# A minibinder against a Flavobacterium DUF6705 protein

A histidine sits on a strand of the target, a DUF6705 family protein from Flavobacterium, offering both a flat ring for packing and nitrogens for hydrogen bonds. A helical minibinder of 65 residues lies across it and the surrounding surface.

Target sequence: MKKTAFYLLICLVSLTAQAQIIKPLSSFYTDTQNYSNDDTILIQPVYYKDTFNHFTPFIGSWKHIEGNKTFIVTLYKVTKKSITHNDNIIYYMDYIYGYYRLVEDFGLATETEIYNSQDLTGNRPAEIISISPTTTYLNIEFRIYDVVGANNNPNFGMGMTGDLKMIINNSTNPLTAQWTVTPIYEKWYKDGEPTSFVVPTNIVLTKM

Starting binder: EKYFNPKDMEFMKTVKELYHEFASKMGIDSSGADEIISKMSKKDLKELYQTLITYKPIVDLFGKK

Backbone model:
Amino acid sequence: MKKTAFYLLICLVSLTAQAQIIKPLSSFYTDTQNYSNDDTILIQPVYYKDTFNHFTPFIGSWKHIEGNKTFIVTLYKVTKKSITHNDNIIYYMDYIYGYYRLVEDFGLATETEIYNSQDLTGNRPAEIISISPTTTYLNIEFRIYDVVGANNNPNFGMGMTGDLKMIINNSTNPLTAQWTVTPIYEKWYKDGEPTSFVVPTNIVLTKM
Amino acid sequence: EKYFNPKDMEFMKTVKELYHEFASKMGIDSSGADEIISKMSKKDLKELYQTLITYKPIVDLFGKK
């Protein structure tokens, strides 16, 4: 191959390379309203990123103590998760994933775990997932699954589904957050399905 | 109204595929959904699409394999 033709080939390849389109999380709803009129799926998936770092104060472990019982929530960031359909990426997005547990005698020799939402078999990476486009300063909505209430009954699926709202109060040290869970869907499941959450629905968490 | 538009037909096909994937992962019977979706207004179809892709990562996480 002549050197000139090789440089032209490299230049042509470079001209077809596209940088990742990055937008803030808040752009997601506006973009999806315009989808049917444009071929944006045919161009390149957008990365909807937490560009303002609103996730940061949420990340880590949070506790609520009531008597000898401690409810613990652990939140972590999942960066640039691919959202696919038919093996095609529709978009990339940042998420907060999480899990929860209830512990008796936390930090004592008699400590016991009453429940833990984590699926140690690896089939489920999380039981709390952010609805990331709702992210604002100190205020994020999540989907939460009350998997403990399902009690491993395959007829109950993932248990009750909740809308979890976490609102951080950044004037406290350590940080505190309001934790509010409300049901999202009225479902007509089989008899004996849970009708109330096992997880707390209205508590204040303290960052650990 | 009833006039064919290739982009609208492709969009409707995509919405049907997304809904069937959702239903399969949730263990919901989606027979008859194609007829219902075919009768939706353009506005309702866009709203369904937005719902499906917003919650797809959640459904993918918690749905049946």
């Amino acid at each position: 191959m002549k050197k000139t033709a090789f440089y032209l080939l490299i230049c042509l390849v470079s001209l077809t390379a596209q940088a990742q389109i990055i937008k803030p999380l808040s752009s997601f709803y506006t973009d999806t309203q315009n989808y049917s009129n444009d071929d944006t799926i045919l161009i390149q998936p957008v990365y909807y990123k937490d560009t303002f770092n609103h996730f940061t104060p949420f990340i880590g472990s949070w506790k609520h103590i009531e008597g000898n019982k401690t409810f613990i929530v652990t939140l972590y960031k999942v960066t640039k998760k691919s959202i696919t359909h038919n093996d095609n990426i529709i978009y990339y997005m940042d998420y907060i994933y999480g899990y929860y547990r209830l512990v008796e005698d936390f930090g004592l020799a008699t400590e016991t775990e009453i429940y833990n939402s984590q699926d140690l078999t690896g089939n489920r990476p999380a039981e709390i997932i952010s609805i990331s486009p709702t992210t604002t300063y100190l205020n994020i909505e999540f989907r939460i699954y009350d998997v403990v209430g399902a009690n491993n009954n395959p007829n109950f699926g993932m248990g009750m589904t909740g809308d979890l709202k976490m609102i951080i109060n950044n004037s406290t040290n350590p940080l505190t957050a309001q934790w509010t869970v409300t049901p999202i869907y009225e479902k007509w499941y089989k008899d004996g399905e849970p009708t109330s959450f096992v997880v707390p629905t209205n508590i204040v968490l303290t960052k650990m | 109204e009833k006039y064919f538009n290739p982009k609208d037909m492709e969009f409707m096909k995509t919405v049907k595929e997304l809904y069937h994937e959702f239903a399969s992962k949730m263990g919901i019977d989606s027979s008859g959904a194609d007829e219902i979706i075919s009768k939706m207004s353009k506005k309702d179809l866009k709203e369904l699409y937005q719902t499906l892709i917003t919650y797809k990562p959640i459904v993918d996480l918690f749905g049946k394999k």

Every structure and outcome described here is computed, and none is measured.

In the starting model that histidine, the target's His85, meets the binder's Glu17 and Leu18 from helix 1 and Lys56 from helix 3. Helix 3 also runs from the target's Tyr35 to a patch around its Ile129 and Arg143. Each trial makes one or more swaps in the binder and is compared with the running best.

## Helices 1 and 3 along the target's face

Trial 1. The binder's Phe11, in helix 1, rests against the target's Tyr35 and Ser36, while Thr54, in helix 3, grazes the target's Phe28, Tyr29, Tyr91 and Ile131. What do F11L and T54K do together?

Prediction: The pair scores below the starting design, which stays. The binder can no longer be placed reliably, so there are no new contacts to read, and this trial alone cannot separate the swaps.

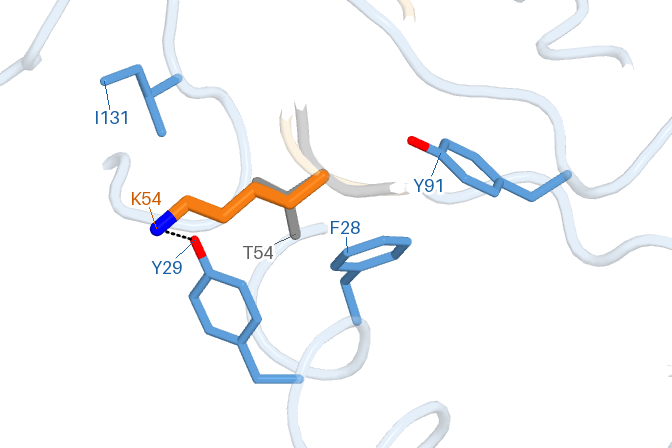
T54K beside the target's Phe28, Tyr29, Tyr91 and Ile131, with the old side chain gray, the new one orange and target residues blue. In every panel, a dashed line is a polar contact in that particular model; the discussion ignores those that don't recur across predictions.

Trial 2. What happens with T54K alone, at the edge of that same largely aromatic patch?

Prediction: Again there is a predicted loss, and the binder's position is uncertain. Lysine is enough to do the harm, probably because a long, charged side chain fits poorly among nonpolar neighbours.

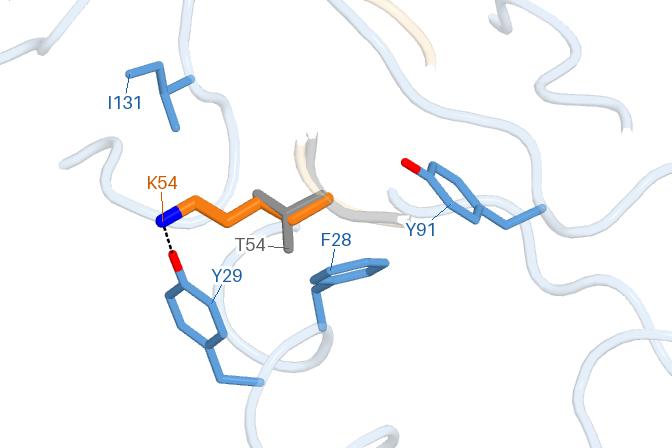
T54K with the target's Phe28, Tyr29, Tyr91 and Ile131.

Trial 3. The binder's Lys56 lies along the target's Ile83 and His85 and hydrogen-bonds to the backbone of its Thr84. How does K56Q fare alongside F11W, which enlarges the ring facing the target's Tyr35 and Ser36?

Prediction: The combination is expected to hurt, and no dependable arrangement emerges. Tryptophan may be too bulky or glutamine too short, but neither is tested alone.

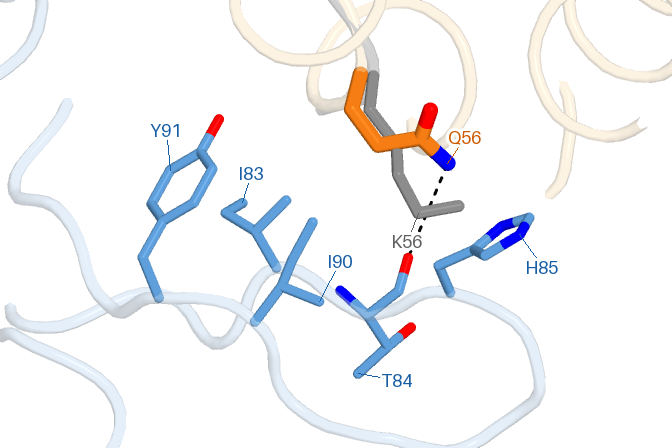
K56Q near the target's Ile83, Thr84 and His85.

Trial 4. The binder's Phe11 and its helix 3 residue Tyr49 both lean on the target's Tyr35. What follows from F11L with Y49F?

Prediction: The modelled interface improves greatly, and both swaps enter the running best. Neither new side chain holds a steady target contact, but the binder shifts. Its Tyr3 reaches the target's Pro45, and its Phe4 meets the target's Asn88 and pairs backbones with Ile89. Meanwhile the binder's Tyr55 eases off the target's Arg143, and Lys56 leaves the target's Thr84 and His85. Trimming bulk and a hydroxyl may let the N-terminal loop settle, though the credit belongs to the pair.

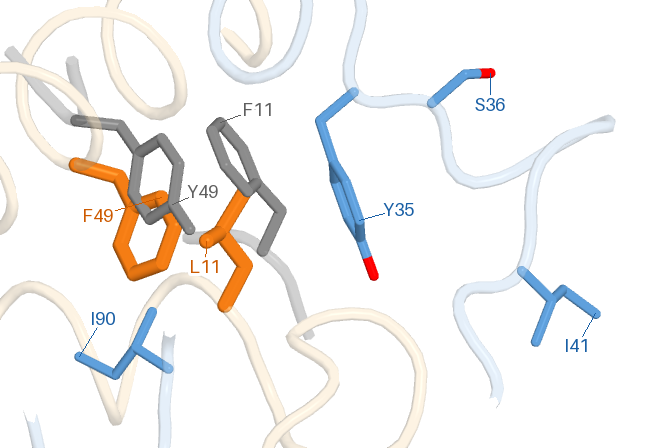
F11L and Y49F near the target's Tyr35, Ser36, Ile41 and Ile90.

## Around the target's Arg143 and Trp188

Trial 5. The binder's Tyr55, in helix 3, now only brushes the target's Arg143. What is the effect of Y55V?

Prediction: This is a large predicted loss. Val55 finds no lasting partner. The binder's Thr54 and Lys56 gain contacts, but its Met26 leaves the target's Met158, and its Phe62 leaves the target's Arg143 and Ile144. The tyrosine may help position this part of the binder, and branched valine is also a poor fit for many helices.

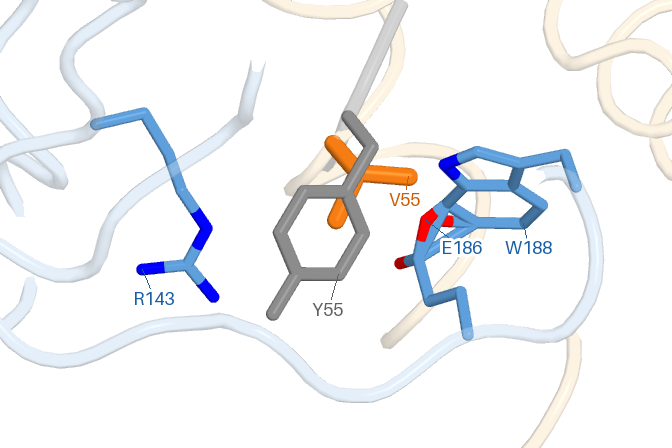
Y55V with the target's Arg143, Glu186 and Trp188.

Trial 6. Pro6, in the binder's N-terminal loop, touches the target's Tyr35, and Ile58, in helix 3, sits on the target's Ile129 and Arg143. How do P6F and I58Y compare with the running best?

Prediction: They score above it, and both are carried forward. Phe6 spans the target's Tyr35, Leu42 and Ile90, while Tyr58 lies against the target's Arg143 and Met158. The binder's Met9 and Leu11 also reach the target's Ser36, and its Lys46 hydrogen-bonds to the target's Asn37. The rings plausibly cover more nonpolar surface, although their separate shares are unknown.

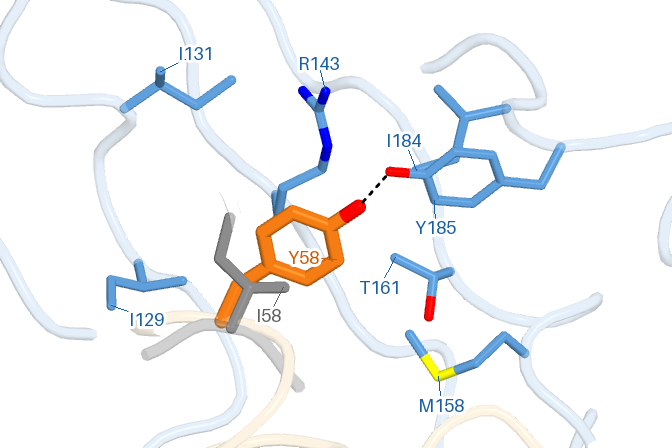
I58Y among the target's Ile129, Ile131, Arg143 and Met158.

Trial 7. The binder's Met26, in helix 1, shares the target's Met158 with Tyr58, which also covers the target's Arg143. What comes of M26G with Y58E?

Prediction: The modelled interface deteriorates sharply. Glu58 forms a salt bridge with the target's Arg143 and a hydrogen bond to its Tyr145, but Gly26 has no stable contact. The binder moves, breaking the salt bridge between its Lys42 and the target's Asp38. The new polar contacts apparently cannot repay the loss of bulky side chains, and either swap could be responsible.

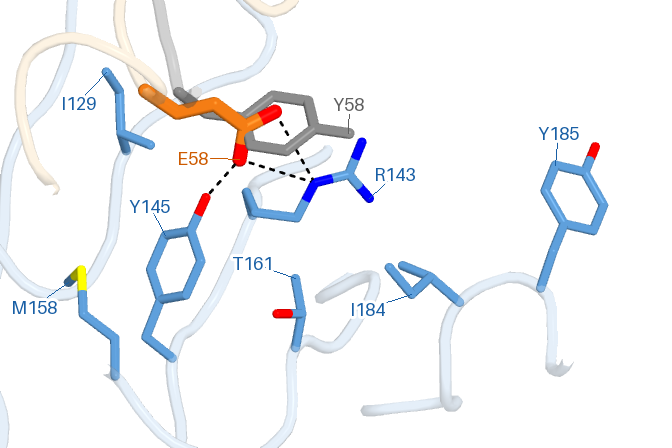
Y58E with the target's Arg143, Tyr145 and Met158.

Trial 8. Ile28, in a binder loop, rests on the target's Trp188, and the binder's Phe49 now meets the target's Ser36. What do I28V and F49L bring?

Prediction: Together they are expected to hurt. Val28 keeps the target's Trp188 and Leu49 meets its Tyr35. Despite added packing from helix 3, the binder's Lys2 loses a backbone hydrogen bond to the target's Ile89, and Met9 and Leu11 come off the target's Ser36. The cost may therefore lie away from the swapped positions.

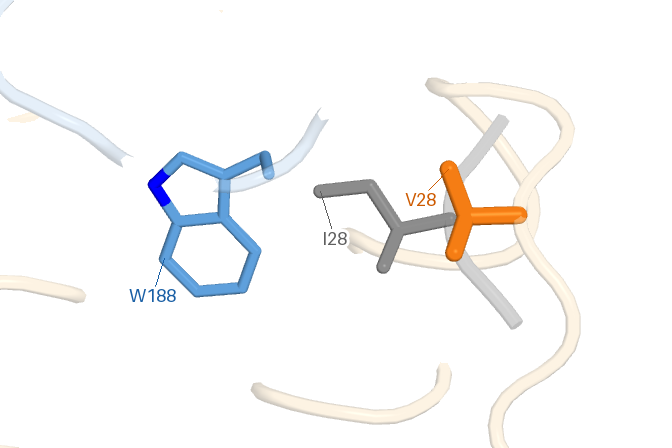
I28V against the target's Trp188.

## The His85 strand and the binder's N-terminal loop

Trial 9. In the running best, the binder's Lys56 lies along the target's Ile83 and Thr84 and again hydrogen-bonds to the Thr84 backbone. How does K56V fare?

Prediction: It scores far below the running best. Val56 retains only the target's Ile83, and as the binder shifts, its Tyr58 and Leu61 leave the target's Met158 and Ala126, respectively. Valine lacks both lysine's reach and its hydrogen-bonding tip. The bond is probably only part of the story, since trial 4 improves while losing it.

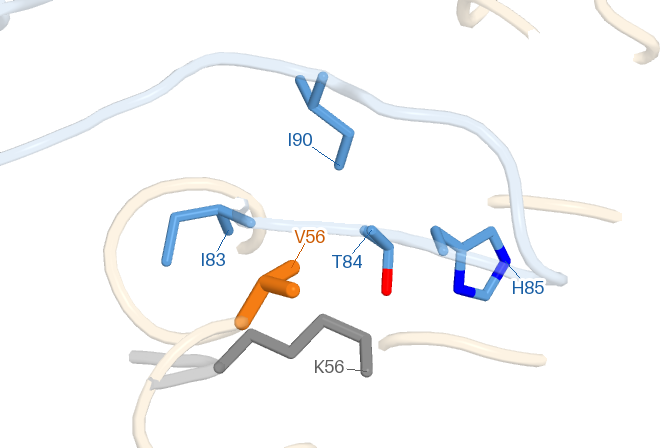
K56V beside the target's Ile83, Thr84, His85 and Ile90.

Trial 10. The binder's Phe6 nestles among the target's Tyr35, Leu42 and Ile90, while Glu21, in helix 1, skims the target's His85. What results from F6Y with E21D?

Prediction: A large predicted loss follows, and the pair is dropped. Tyr6 holds only the target's Tyr35, and Asp21 makes no consistent contact. The added hydroxyl may be unwelcome beside leucine and isoleucine side chains, which offer it no hydrogen bond.

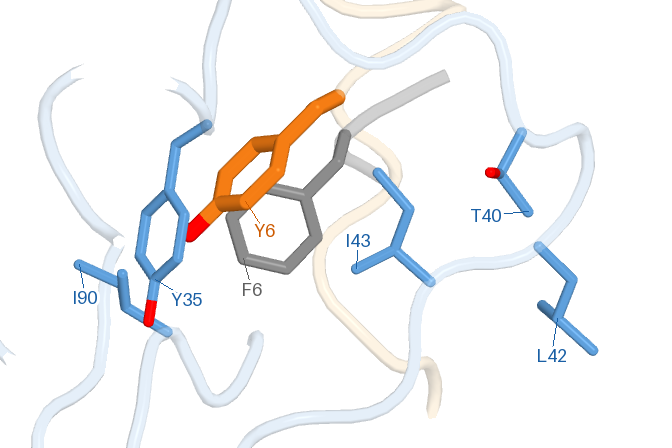
F6Y with the target's Tyr35, Leu42 and Ile90.

Trial 11. What does E21D do alone, shortening the binder's acidic side chain beside the target's His85?

Prediction: The modelled interface improves, and Asp21 joins the running best. It has no steady target partner, and the binder's Lys2 loses its packing with the target's Asn88, so the contacts do not explain the gain. The result does point to F6Y as the harmful swap in trial 10.

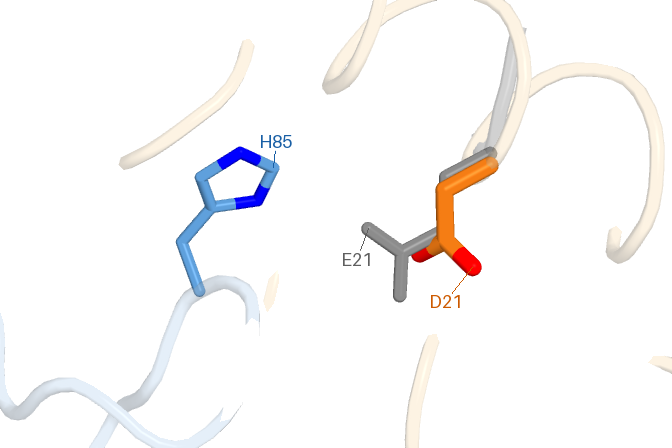
E21D next to the target's His85.

Trial 12. In the binder's loop, Lys2 and Phe4 both form backbone hydrogen bonds with the target's Ile89, and the Phe4 ring contacts the target's His85, Asn88 and Ile90. What happens with K2H and F4Y?

Prediction: The pair is expected to hurt badly. Both residues give up their backbone pairing and make only glancing contact, His2 with the target's Pro45 and Tyr4 around its Leu42, Pro45 and Ile90. The binder's Phe6 also loses the target's Leu42. The loop seems to need a precise fit, though the blame cannot be divided.

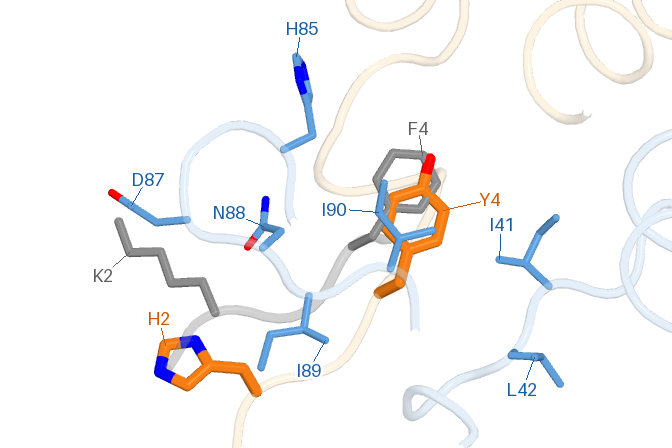
F4Y and K2H near the target's His85, Asn88, Ile89 and Ile90.

Trial 13. Glu17, in the binder's helix 1, hydrogen-bonds to the target's His85. What does the charge reversal E17K do?

Prediction: The design scores far below the running best. Lys17 merely grazes the target's His85 and Asn86, and the binder's Phe6 slips off the target's Leu42 and Ile90. Glutamate can accept a hydrogen bond from histidine whereas charged lysine cannot, which likely contributes.

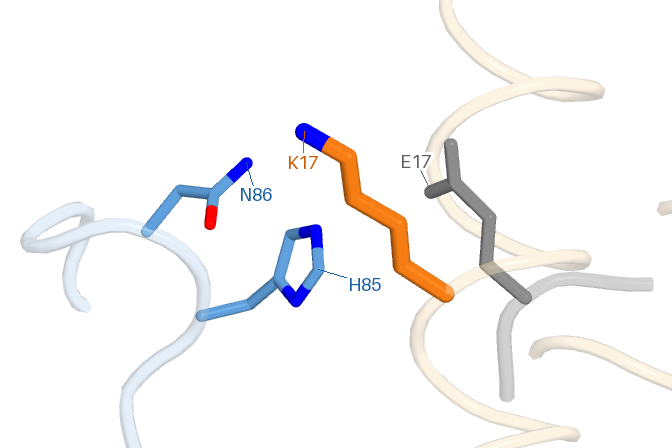
E17K with the target's His85 and Asn86.

Trial 14. The binder's Leu18 presses on the target's His85, and its loop residue Gly27 lies just within reach of the target's Gly157. How do L18Y and G27Y fare?

Prediction: The modelled interface deteriorates greatly. Tyr18 contacts the target's His85 and Ile90, while Tyr27 brushes its Asn155 and Lys190. The binder shifts, its Phe4 leaving the target's His85 and Asn88 and its Lys2 unpairing from the target's Ile89. Tyr18 may crowd out Phe4, or the loop may need glycine's flexibility.

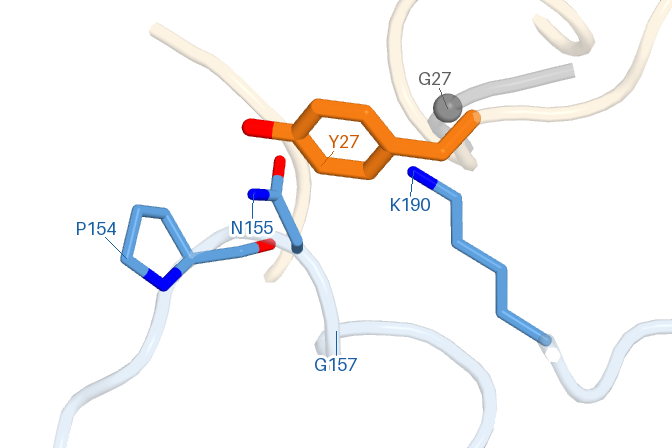
G27Y near the target's Asn155, Gly157 and Lys190.

Trial 15. What if that same Leu18, against the target's His85, is changed alone by L18R?

Prediction: The predicted loss is large, and the binder has no trustworthy placement. Together with trial 14, this suggests that the position suits a moderately sized nonpolar side chain.

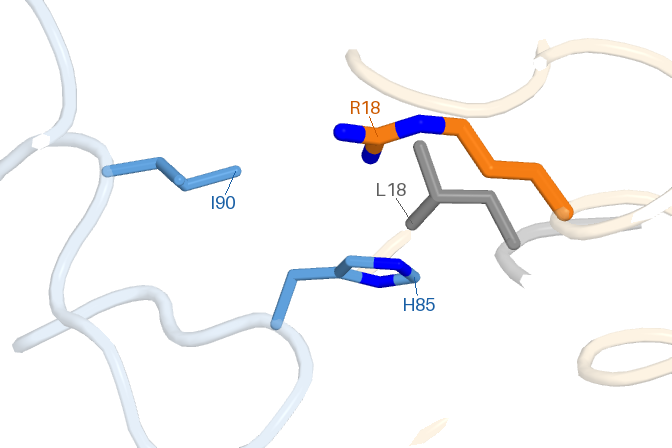
L18R with the target's His85 and Ile90.

Trial 16. The binder's Phe4 sits against the target's His85, Asn88 and Ile90. What is the effect of F4M?

Prediction: Methionine scores below phenylalanine. Met4 keeps no stable contact, and the binder's Lys2, Tyr3 and Phe6 lose the target's Ile89, Pro45 and Tyr35, respectively. Nonpolar character alone appears insufficient, and a rigid ring may be what seats the loop.

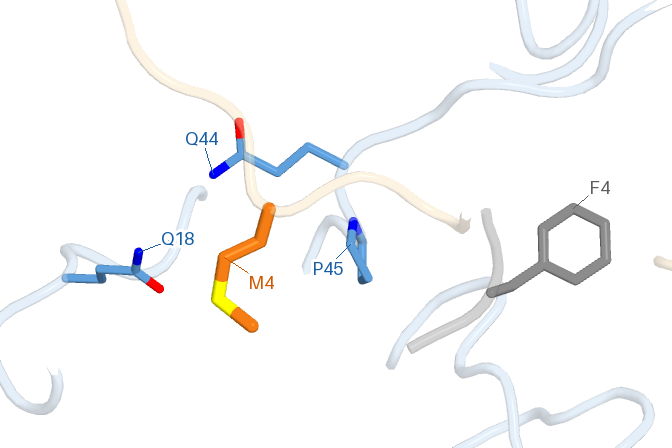
F4M, with the old binder laid onto the new pose, near the target's Gln18, Gln44 and Pro45.

## Helix 3 at the target's Pro125 loop

Trial 17. Leu61, in the binder's helix 3, fits against the target's Pro125, Ala126 and Ile129. What does L61M do?

Prediction: It is expected to hurt, so leucine stays. Met61 keeps those partners and adds the target's Tyr97, while the binder's Lys2 and Phe62 gain the target's Asn88 and Arg124. These added contacts leave the loss unexplained.

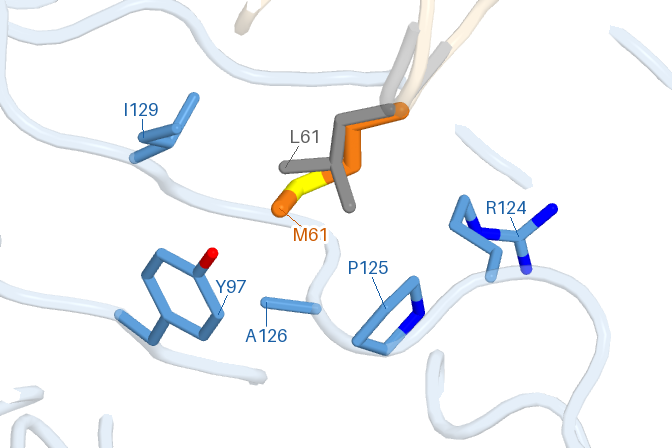
L61M among the target's Tyr97, Pro125, Ala126 and Ile129.

## The whole interface

The overall best is the design from trial 11. It carries P6F, F11L, E21D, Y49F and I58Y, scores far above the start, and has a confidently modelled interface.

Final binder: EKYFNFKDMELMKTVKELYHDFASKMGIDSSGADEIISKMSKKDLKELFQTLITYKPYVDLFGKK

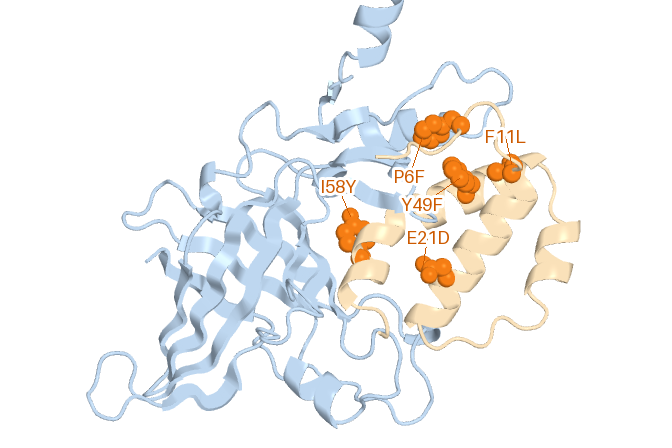
The final complex, with the target pale blue, the binder pale orange and side chains that differ from the start as orange spheres.

The predictions favor a binder whose N-terminal loop pairs backbones with the target's Ile89 and places phenylalanines at positions 4 and 6 around the target's Ile90. At the target's His85, they favor a hydrogen-bond acceptor such as glutamate at binder position 17, leucine at 18 and the shorter aspartate at 21. The binder's Leu11 and Phe49 are favored as a pair near the target's Tyr35 and Ser36.

Along helix 3, the preferred design has a small threonine at 54, a long lysine at 56 reaching the target's Thr84 backbone, and leucine at 61. Aromatic rings at binder positions 55, 58 and 62 lie near the target's Arg143, and the binder's Met26 covers the target's Met158. Position 62 is untested, and 26 and 58 change only in pairs.

The predictions argue against positive charge at binder positions 17, 18 and 54, a ring hydroxyl at 6, valine at 55 or 56, and methionine at 4 or 61. A new salt bridge or extra contact does not ensure a predicted gain, especially when the N-terminal loop loosens its hold on the target.